Designing a minibinder for a pyridoxamine 5'-phosphate oxidase family protein

The target, from Actinomadura geliboluensis: MSEELQRLDPAVCLTLLQQVAVGRIAWAQDDGTVTVLPVNFVMDGETVVFATAPGAKLEAVRGGRPLTFEADDLEPALRTAWSILITGHADIVTDPSETERLRKLPLTPWIHSPKDSFVRLTPRHISGRRIPLHPGGVTTEHINPTNDST

The starting binder, 94 residues long: MDVYRIRNENGDEAIVFIEKLPSGRYAVGLSGSRRPDFIVFVIPNSKVPKVDSLDPDKDVFKILEIFFLEPESFDELPEDEKEYVRRKAEEILQ

Computed backbone of the complex, before any changes:
Amino acid sequence: MSEELQRLDPAVCLTLLQQVAVGRIAWAQDDGTVTVLPVNFVMDGETVVFATAPGAKLEAVRGGRPLTFEADDLEPALRTAWSILITGHADIVTDPSETERLRKLPLTPWIHSPKDSFVRLTPRHISGRRIPLHPGGVTTEHINPTNDST
Amino acid sequence: MDVYRIRNENGDEAIVFIEKLPSGRYAVGLSGSRRPDFIVFVIPNSKVPKVDSLDPDKDVFKILEIFFLEPESFDELPEDEKEYVRRKAEEILQ
């Protein structure tokens, strides 16, 4: 019997993604191999936005390749994790007013060159799974927020 | 605000706070070993009666189960409640 994963609603997935800064994008090559590369991202509404230098990521977007985005998070103290997959359509952001707005999002420290482009992934499908919390071996201690006087 | 330290057998630690707000909602914050700041979400209104029936000193794990399965965005709270929670979270991390 396989370990049961808990399914996450798409709205919950979008909420969780607001708290993570690193994910991965993946696409298939013509020979069937899959490229996977890390990205720093931010959620802009329901879309995933990342900045990237010229290179393989931009070539995949310009080539119209379907992209998959993945992000995850682990909490070792609770021995739980989630992972989220998003598939959809990716576009290079070219509108100057949109580019200026995006520069104000918390991606700015990750932009190292004025030649970097913003890419927007518009979701078509969102799925997420969570490894359930495991209470065995976990202890809980109430912390007194007020110092005792002596 | 109720604040808890959670520890596993490997020595990993997390700090959790649970706060019922004047709006009637619960804010739950988590600061884990890989995360120096709190991640804060809100318990769904539909789950408030369940959380009201729990004793956090005994049931923090049940509250966290709801927190991880059905989080709602912190940004949907009234601004005064968001400011209050941010201030309290900063005090815990001092």

The site on the target includes a helix running through Val12 and Gln19, the segment from Asp73 to Trp82, and the stretch from Arg130 to Pro145. The binder pairs its first strand with that last stretch and lays its first helix against target Leu78 and Leu133. Every structure and outcome here is computed, with nothing measured. Each mutant is made from the current lead, initially the starting binder, and compared with it.

Q: What do Asp12Glu and Pro49Asn do?

A: Predicted stability stays about the same. The longer acid at binder position 12 still rests against target Pro76 and Ala77, and loop position 49 has no lasting contact either way.

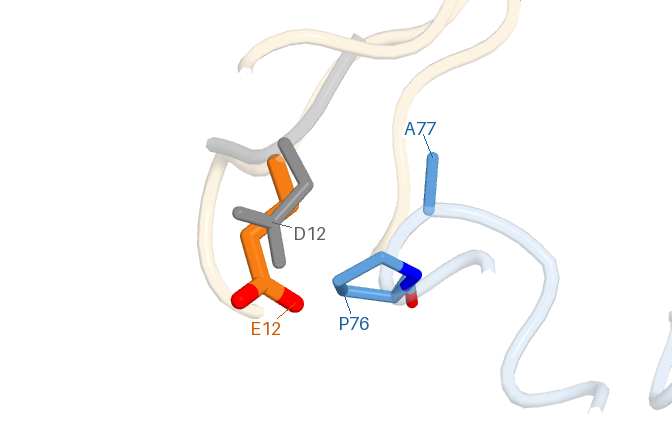
Asp12Glu beside target Pro76 and Ala77, with the old side chain gray, the new one orange and target residues blue. Here and below, any dashes link polar atoms that lie close in one sampled model; the description keeps to bonds found in a majority of the models.

Q: How about Glu9Tyr with Phe61Asn?

A: This mutant is predicted to destabilize the complex. Binder position 9 loses its backbone hydrogen bond to target Gly137. Binder Phe61 lies against target Leu78, Leu133 and Pro135, whereas asparagine only grazes that area. A small polar group probably suits this greasy patch poorly, though either substitution could be responsible.

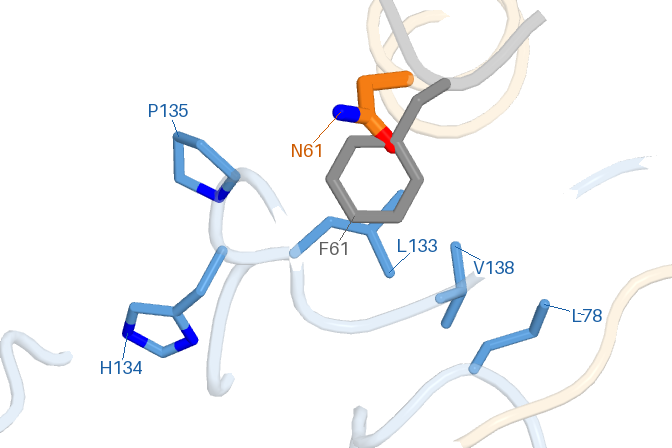
Phe61Asn near target Leu78, Leu133, Pro135 and Val138.

Q: What follows from Ile6Gln and Gly32Val?

A: A large destabilization is predicted, and the binder can no longer be placed reliably. In the current lead, Ile6 meets target Leu78 and Gly32 skims target Glu75. Making the first polar or crowding the second could explain the result.

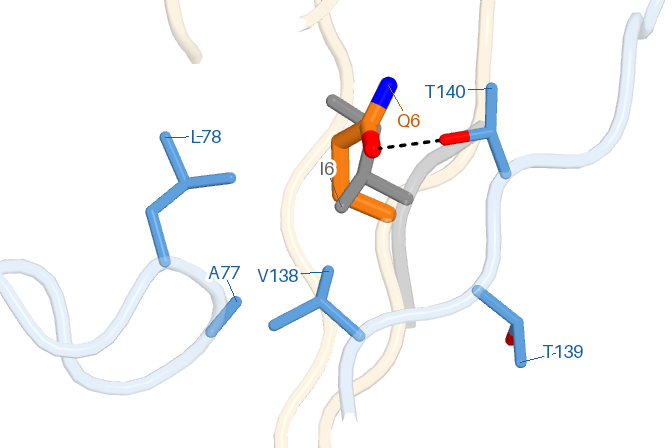
Ile6Gln near target Leu78, Val138 and Thr140.

Q: And Tyr4Ser with Leu69Asp?

A: The pair is predicted to be roughly neutral. Binder position 4 gives up its close fit with target Thr140 and His142, and position 69 leaves target Gln6. Binder Ile6 and Asp57 pick up target Thr140 and His142, respectively, which may compensate.

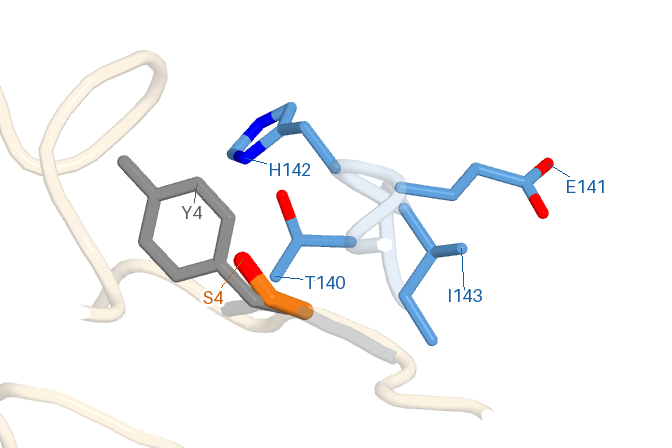
Tyr4Ser alongside target Thr140 through Ile143.

Q: What happens with Asn8Tyr and Ser73Ala?

A: They are predicted to destabilize the complex severely, leaving no trustworthy bound arrangement. In the current lead, Asn8 hydrogen bonds to the backbone of target Pro76 and touches Ala77, while binder Ser73 only brushes the target helix. A bulky ring displacing that compact amide is the likelier cause, although it is not tested alone.

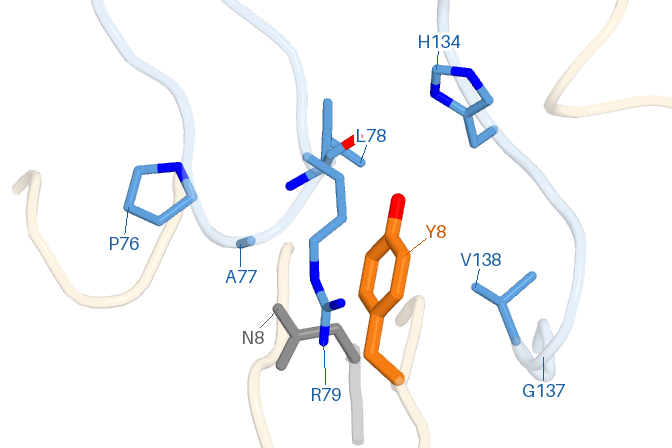
Asn8Tyr near target Pro76, Ala77 and Leu78.

Q: Suppose we combine Ser33Phe, Leu69Arg and Pro71Ala?

A: Little changes in predicted stability. Binder Phe33 settles against target Leu74 and Pro76, and binder Arg69 hydrogen bonds to target Gln6. These gains may be offset as Ala71 loosens the binder's contact with the target helix and binder Phe68 loses its backbone bond to target Arg130.

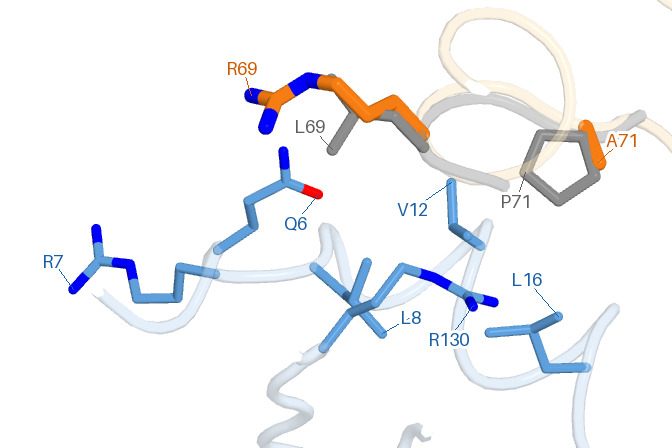
Leu69Arg and Pro71Ala near target Gln6, Val12, Leu16 and Arg130.

Q: What about Asp12Met and Asp75Ser?

A: The modelled complex is about as stable as before. Methionine covers target Pro76 and Ala77 as aspartate does, suggesting that this contact needs no charge. Binder position 75 loses only a faint touch on target Gln18.

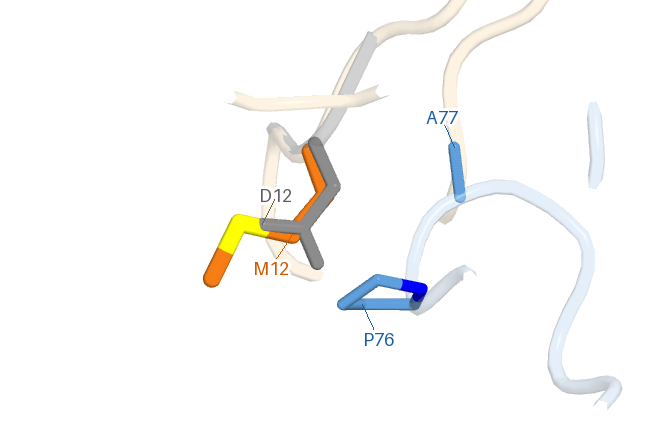
Asp12Met beside target Pro76 and Ala77.

Q: How do Lys62Glu and Phe68Tyr fare?

A: They are predicted to stabilize the complex, and this mutant becomes the current lead. Binder Tyr68 keeps target Thr80, Arg130 and Leu133, trades Leu78 for Trp82, and drops the backbone bond to Arg130. A hydroxyl-bearing ring may suit this partly polar surface. Binder position 62 has no steady target partner, but new hydrogen bonds join binder Ser33 to target Glu75 and binder Glu65 to the backbone of target Leu133. The credit belongs to the pair.

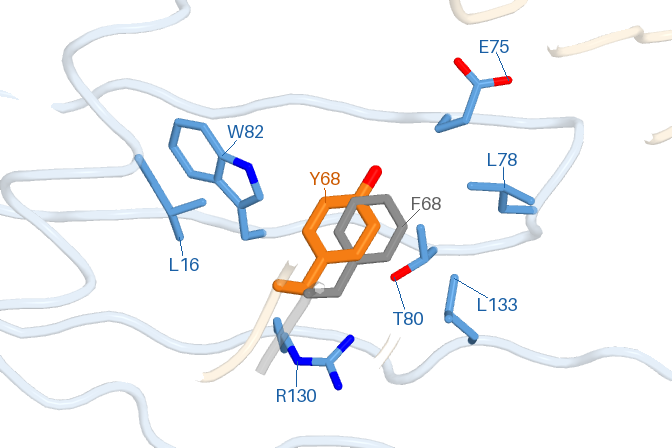
Phe68Tyr among target Leu78, Thr80, Trp82, Arg130 and Leu133.

Q: What comes of Ile15Leu, Pro36Leu and Pro71Ala?

A: No real shift in stability is predicted. Binder positions 15 and 36 have little or no contact with the target. Binder Pro71 sits against target Val12, Thr15 and Leu16, and alanine gives up most of this, so that contact appears dispensable.

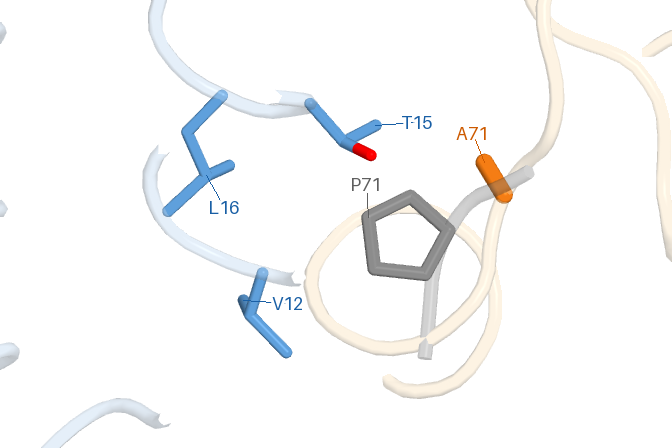
Pro71Ala facing target Val12, Thr15 and Leu16.

Q: What if Asp12Glu comes with Glu72Gln?

A: Together they are predicted to destabilize the complex. Binder Glu12 keeps target Pro76 but loses Ala77, while position 72 still just skims target Thr15. Further off, binder Glu65 loses its salt bridge to target Arg130 and its bond to Leu133. That indirect loss may matter, since the local changes explain little.

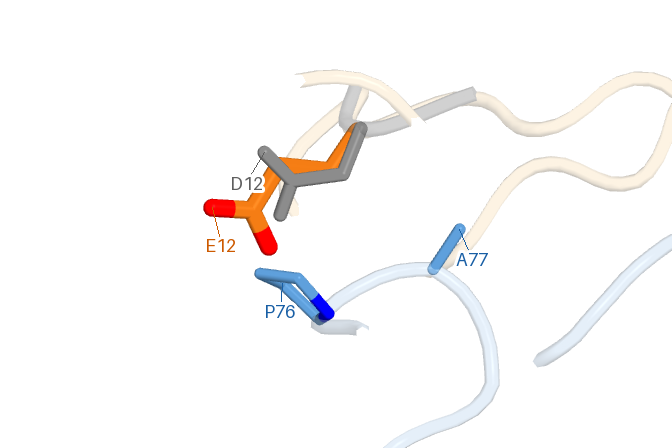
Asp12Glu next to target Pro76 and Ala77.

Q: And Asp12Glu with Phe61Leu and Leu69Arg?

A: This combination is predicted to stabilize the complex, and all three substitutions enter the current lead. Binder Glu12 retains target Pro76 and Ala77. Binder Leu61, smaller but still hydrophobic, keeps target Pro135 and Val138 while releasing Leu78 and Leu133. Position 69 moves from target Arg130 to Gln6, a plausible polar partner for arginine. These contacts do not single out a cause.

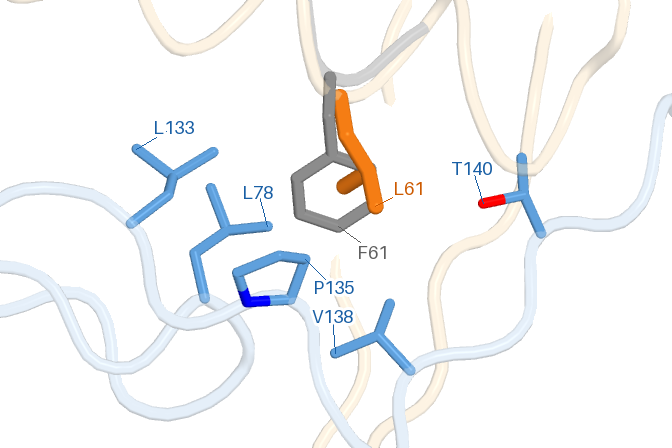
Phe61Leu near target Leu78, Leu133, Pro135 and Val138.

Q: Where do Arg5Gln and Phe41Val take us?

A: The prediction is a less stable complex. Binder Gln5 preserves the backbone pairing with target Glu141 but, being uncharged, loses the salt bridge. Binder Val41 seems too short to reach target Thr15, Leu16 and Gln19 as the ring does. Either loss could matter.

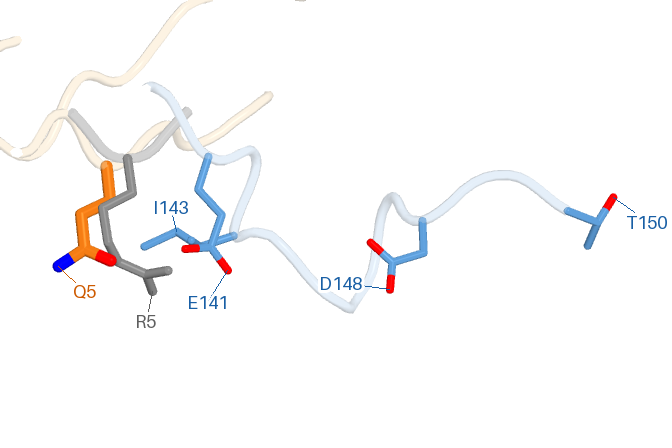
Arg5Gln near target Glu141 and Ile143.

Q: What is the effect of Arg7Asn, Glu13Tyr and Tyr68Ile?

A: They are predicted to destabilize the complex. Binder position 7 keeps its backbone bond to target Thr139, and position 13 stays peripheral. Binder Ile68 loses target Thr80 and Trp82, and binder Glu65 loses its polar links, so the missing ring is a reasonable suspect.

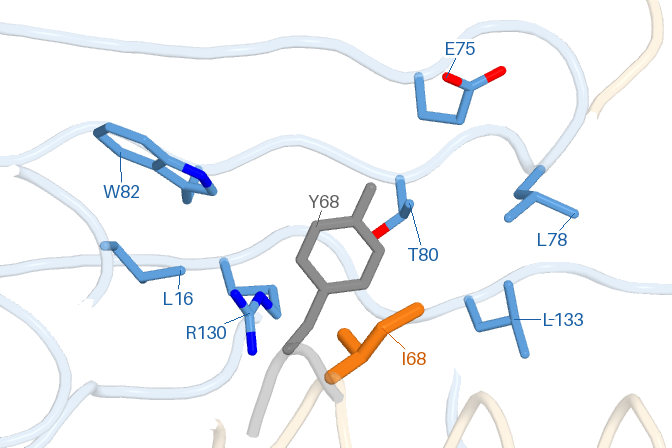
Tyr68Ile among target Thr80, Trp82, Arg130 and Leu133.

Q: How does Pro71Ala do alongside Glu72Gln?

A: Predicted stability holds roughly level. Alanine again thins the contact with target Val12, Thr15 and Leu16, and glutamine, like glutamate, only grazes Thr15. This binder loop appears tolerant.

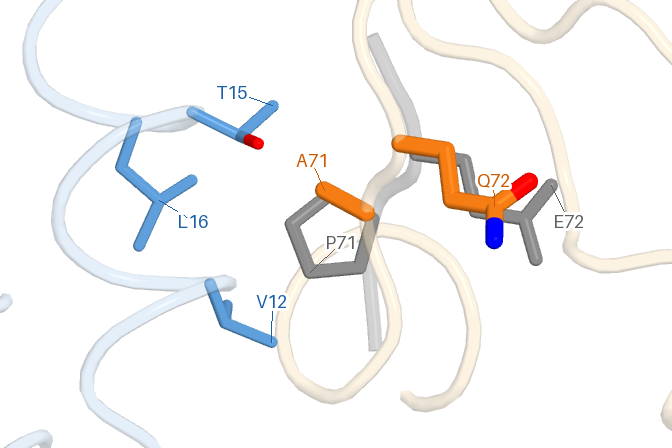
Pro71Ala and Glu72Gln facing target Val12, Thr15 and Leu16.

Q: What about Glu12Phe, Ile39Lys and Glu65Gln?

A: Destabilization is predicted. Binder Phe12 keeps target Pro76 and Ala77, and binder Lys39 adds a salt bridge to target Asp73. However, neutral Gln65 loses the binder's salt bridge to target Arg130 and hydrogen bond to Leu133. Binder Tyr68 also leaves target Trp82, and binder Glu9 loses its bond to target Gly137. The losses apparently outweigh the gains.

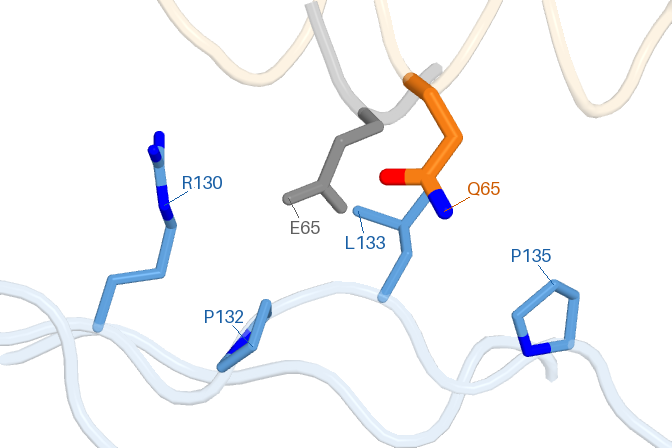
Glu65Gln near target Arg130, Pro132 and Leu133.

Q: What do Glu13Phe and Asn45Glu bring?

A: They are predicted to stabilize the complex, making this mutant the current lead. Their own contacts do not explain why: binder Phe13 only brushes target Glu75 and Ala77, and position 45 has no steady contact. The effect may be indirect, as binder Ile6 gains target Thr140 and binder Arg35 bonds to the backbone of target Leu74.

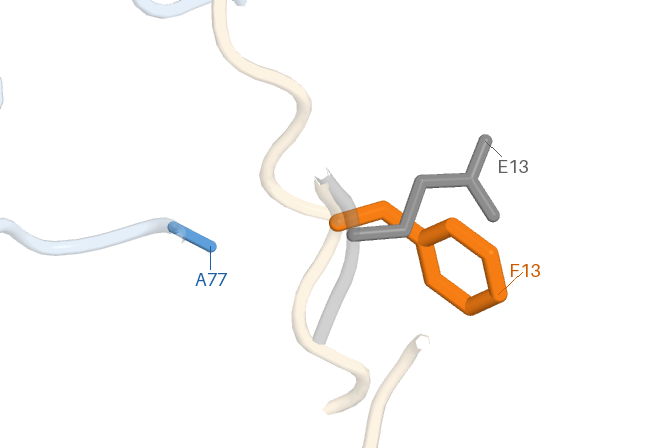
Glu13Phe beside target Ala77.

This mutant is the best overall, with a complex predicted to be far more stable than the starting one. It carries Asp12Glu, Glu13Phe, Asn45Glu, Phe61Leu, Lys62Glu, Phe68Tyr and Leu69Arg.

Its sequence: MDVYRIRNENGEFAIVFIEKLPSGRYAVGLSGSRRPDFIVFVIPESKVPKVDSLDPDKDVLEILEIFYREPESFDELPEDEKEYVRRKAEEILQ

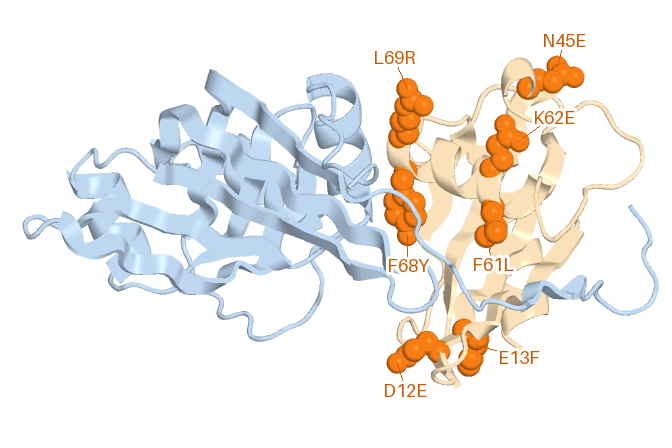
The final complex, with the target pale blue, the binder pale orange and substituted side chains as orange spheres.

The predictions favor a binder whose first strand pairs with target Gly137 through Ile143. Along it, they favor a positive residue at 5 for target Glu141, a hydrophobic one at 6 for target Leu78, and a compact amide at 8 for the backbone of target Pro76. On the binder's helix, they favor a hydrophobic residue at 61 for target Pro135, an acid at 65 for target Arg130, and tyrosine at 68 reaching target Trp82. A large nonpolar side chain at binder position 41 covers the target helix, while binder positions 4, 69 and 71 allow more variety.

Because the substitutions come in groups, the cautions are inferences: avoid polar residues at binder positions 6 and 61, bulk at 8, loss of charge at 5 and 65, and loss of the rings at 41 and 68.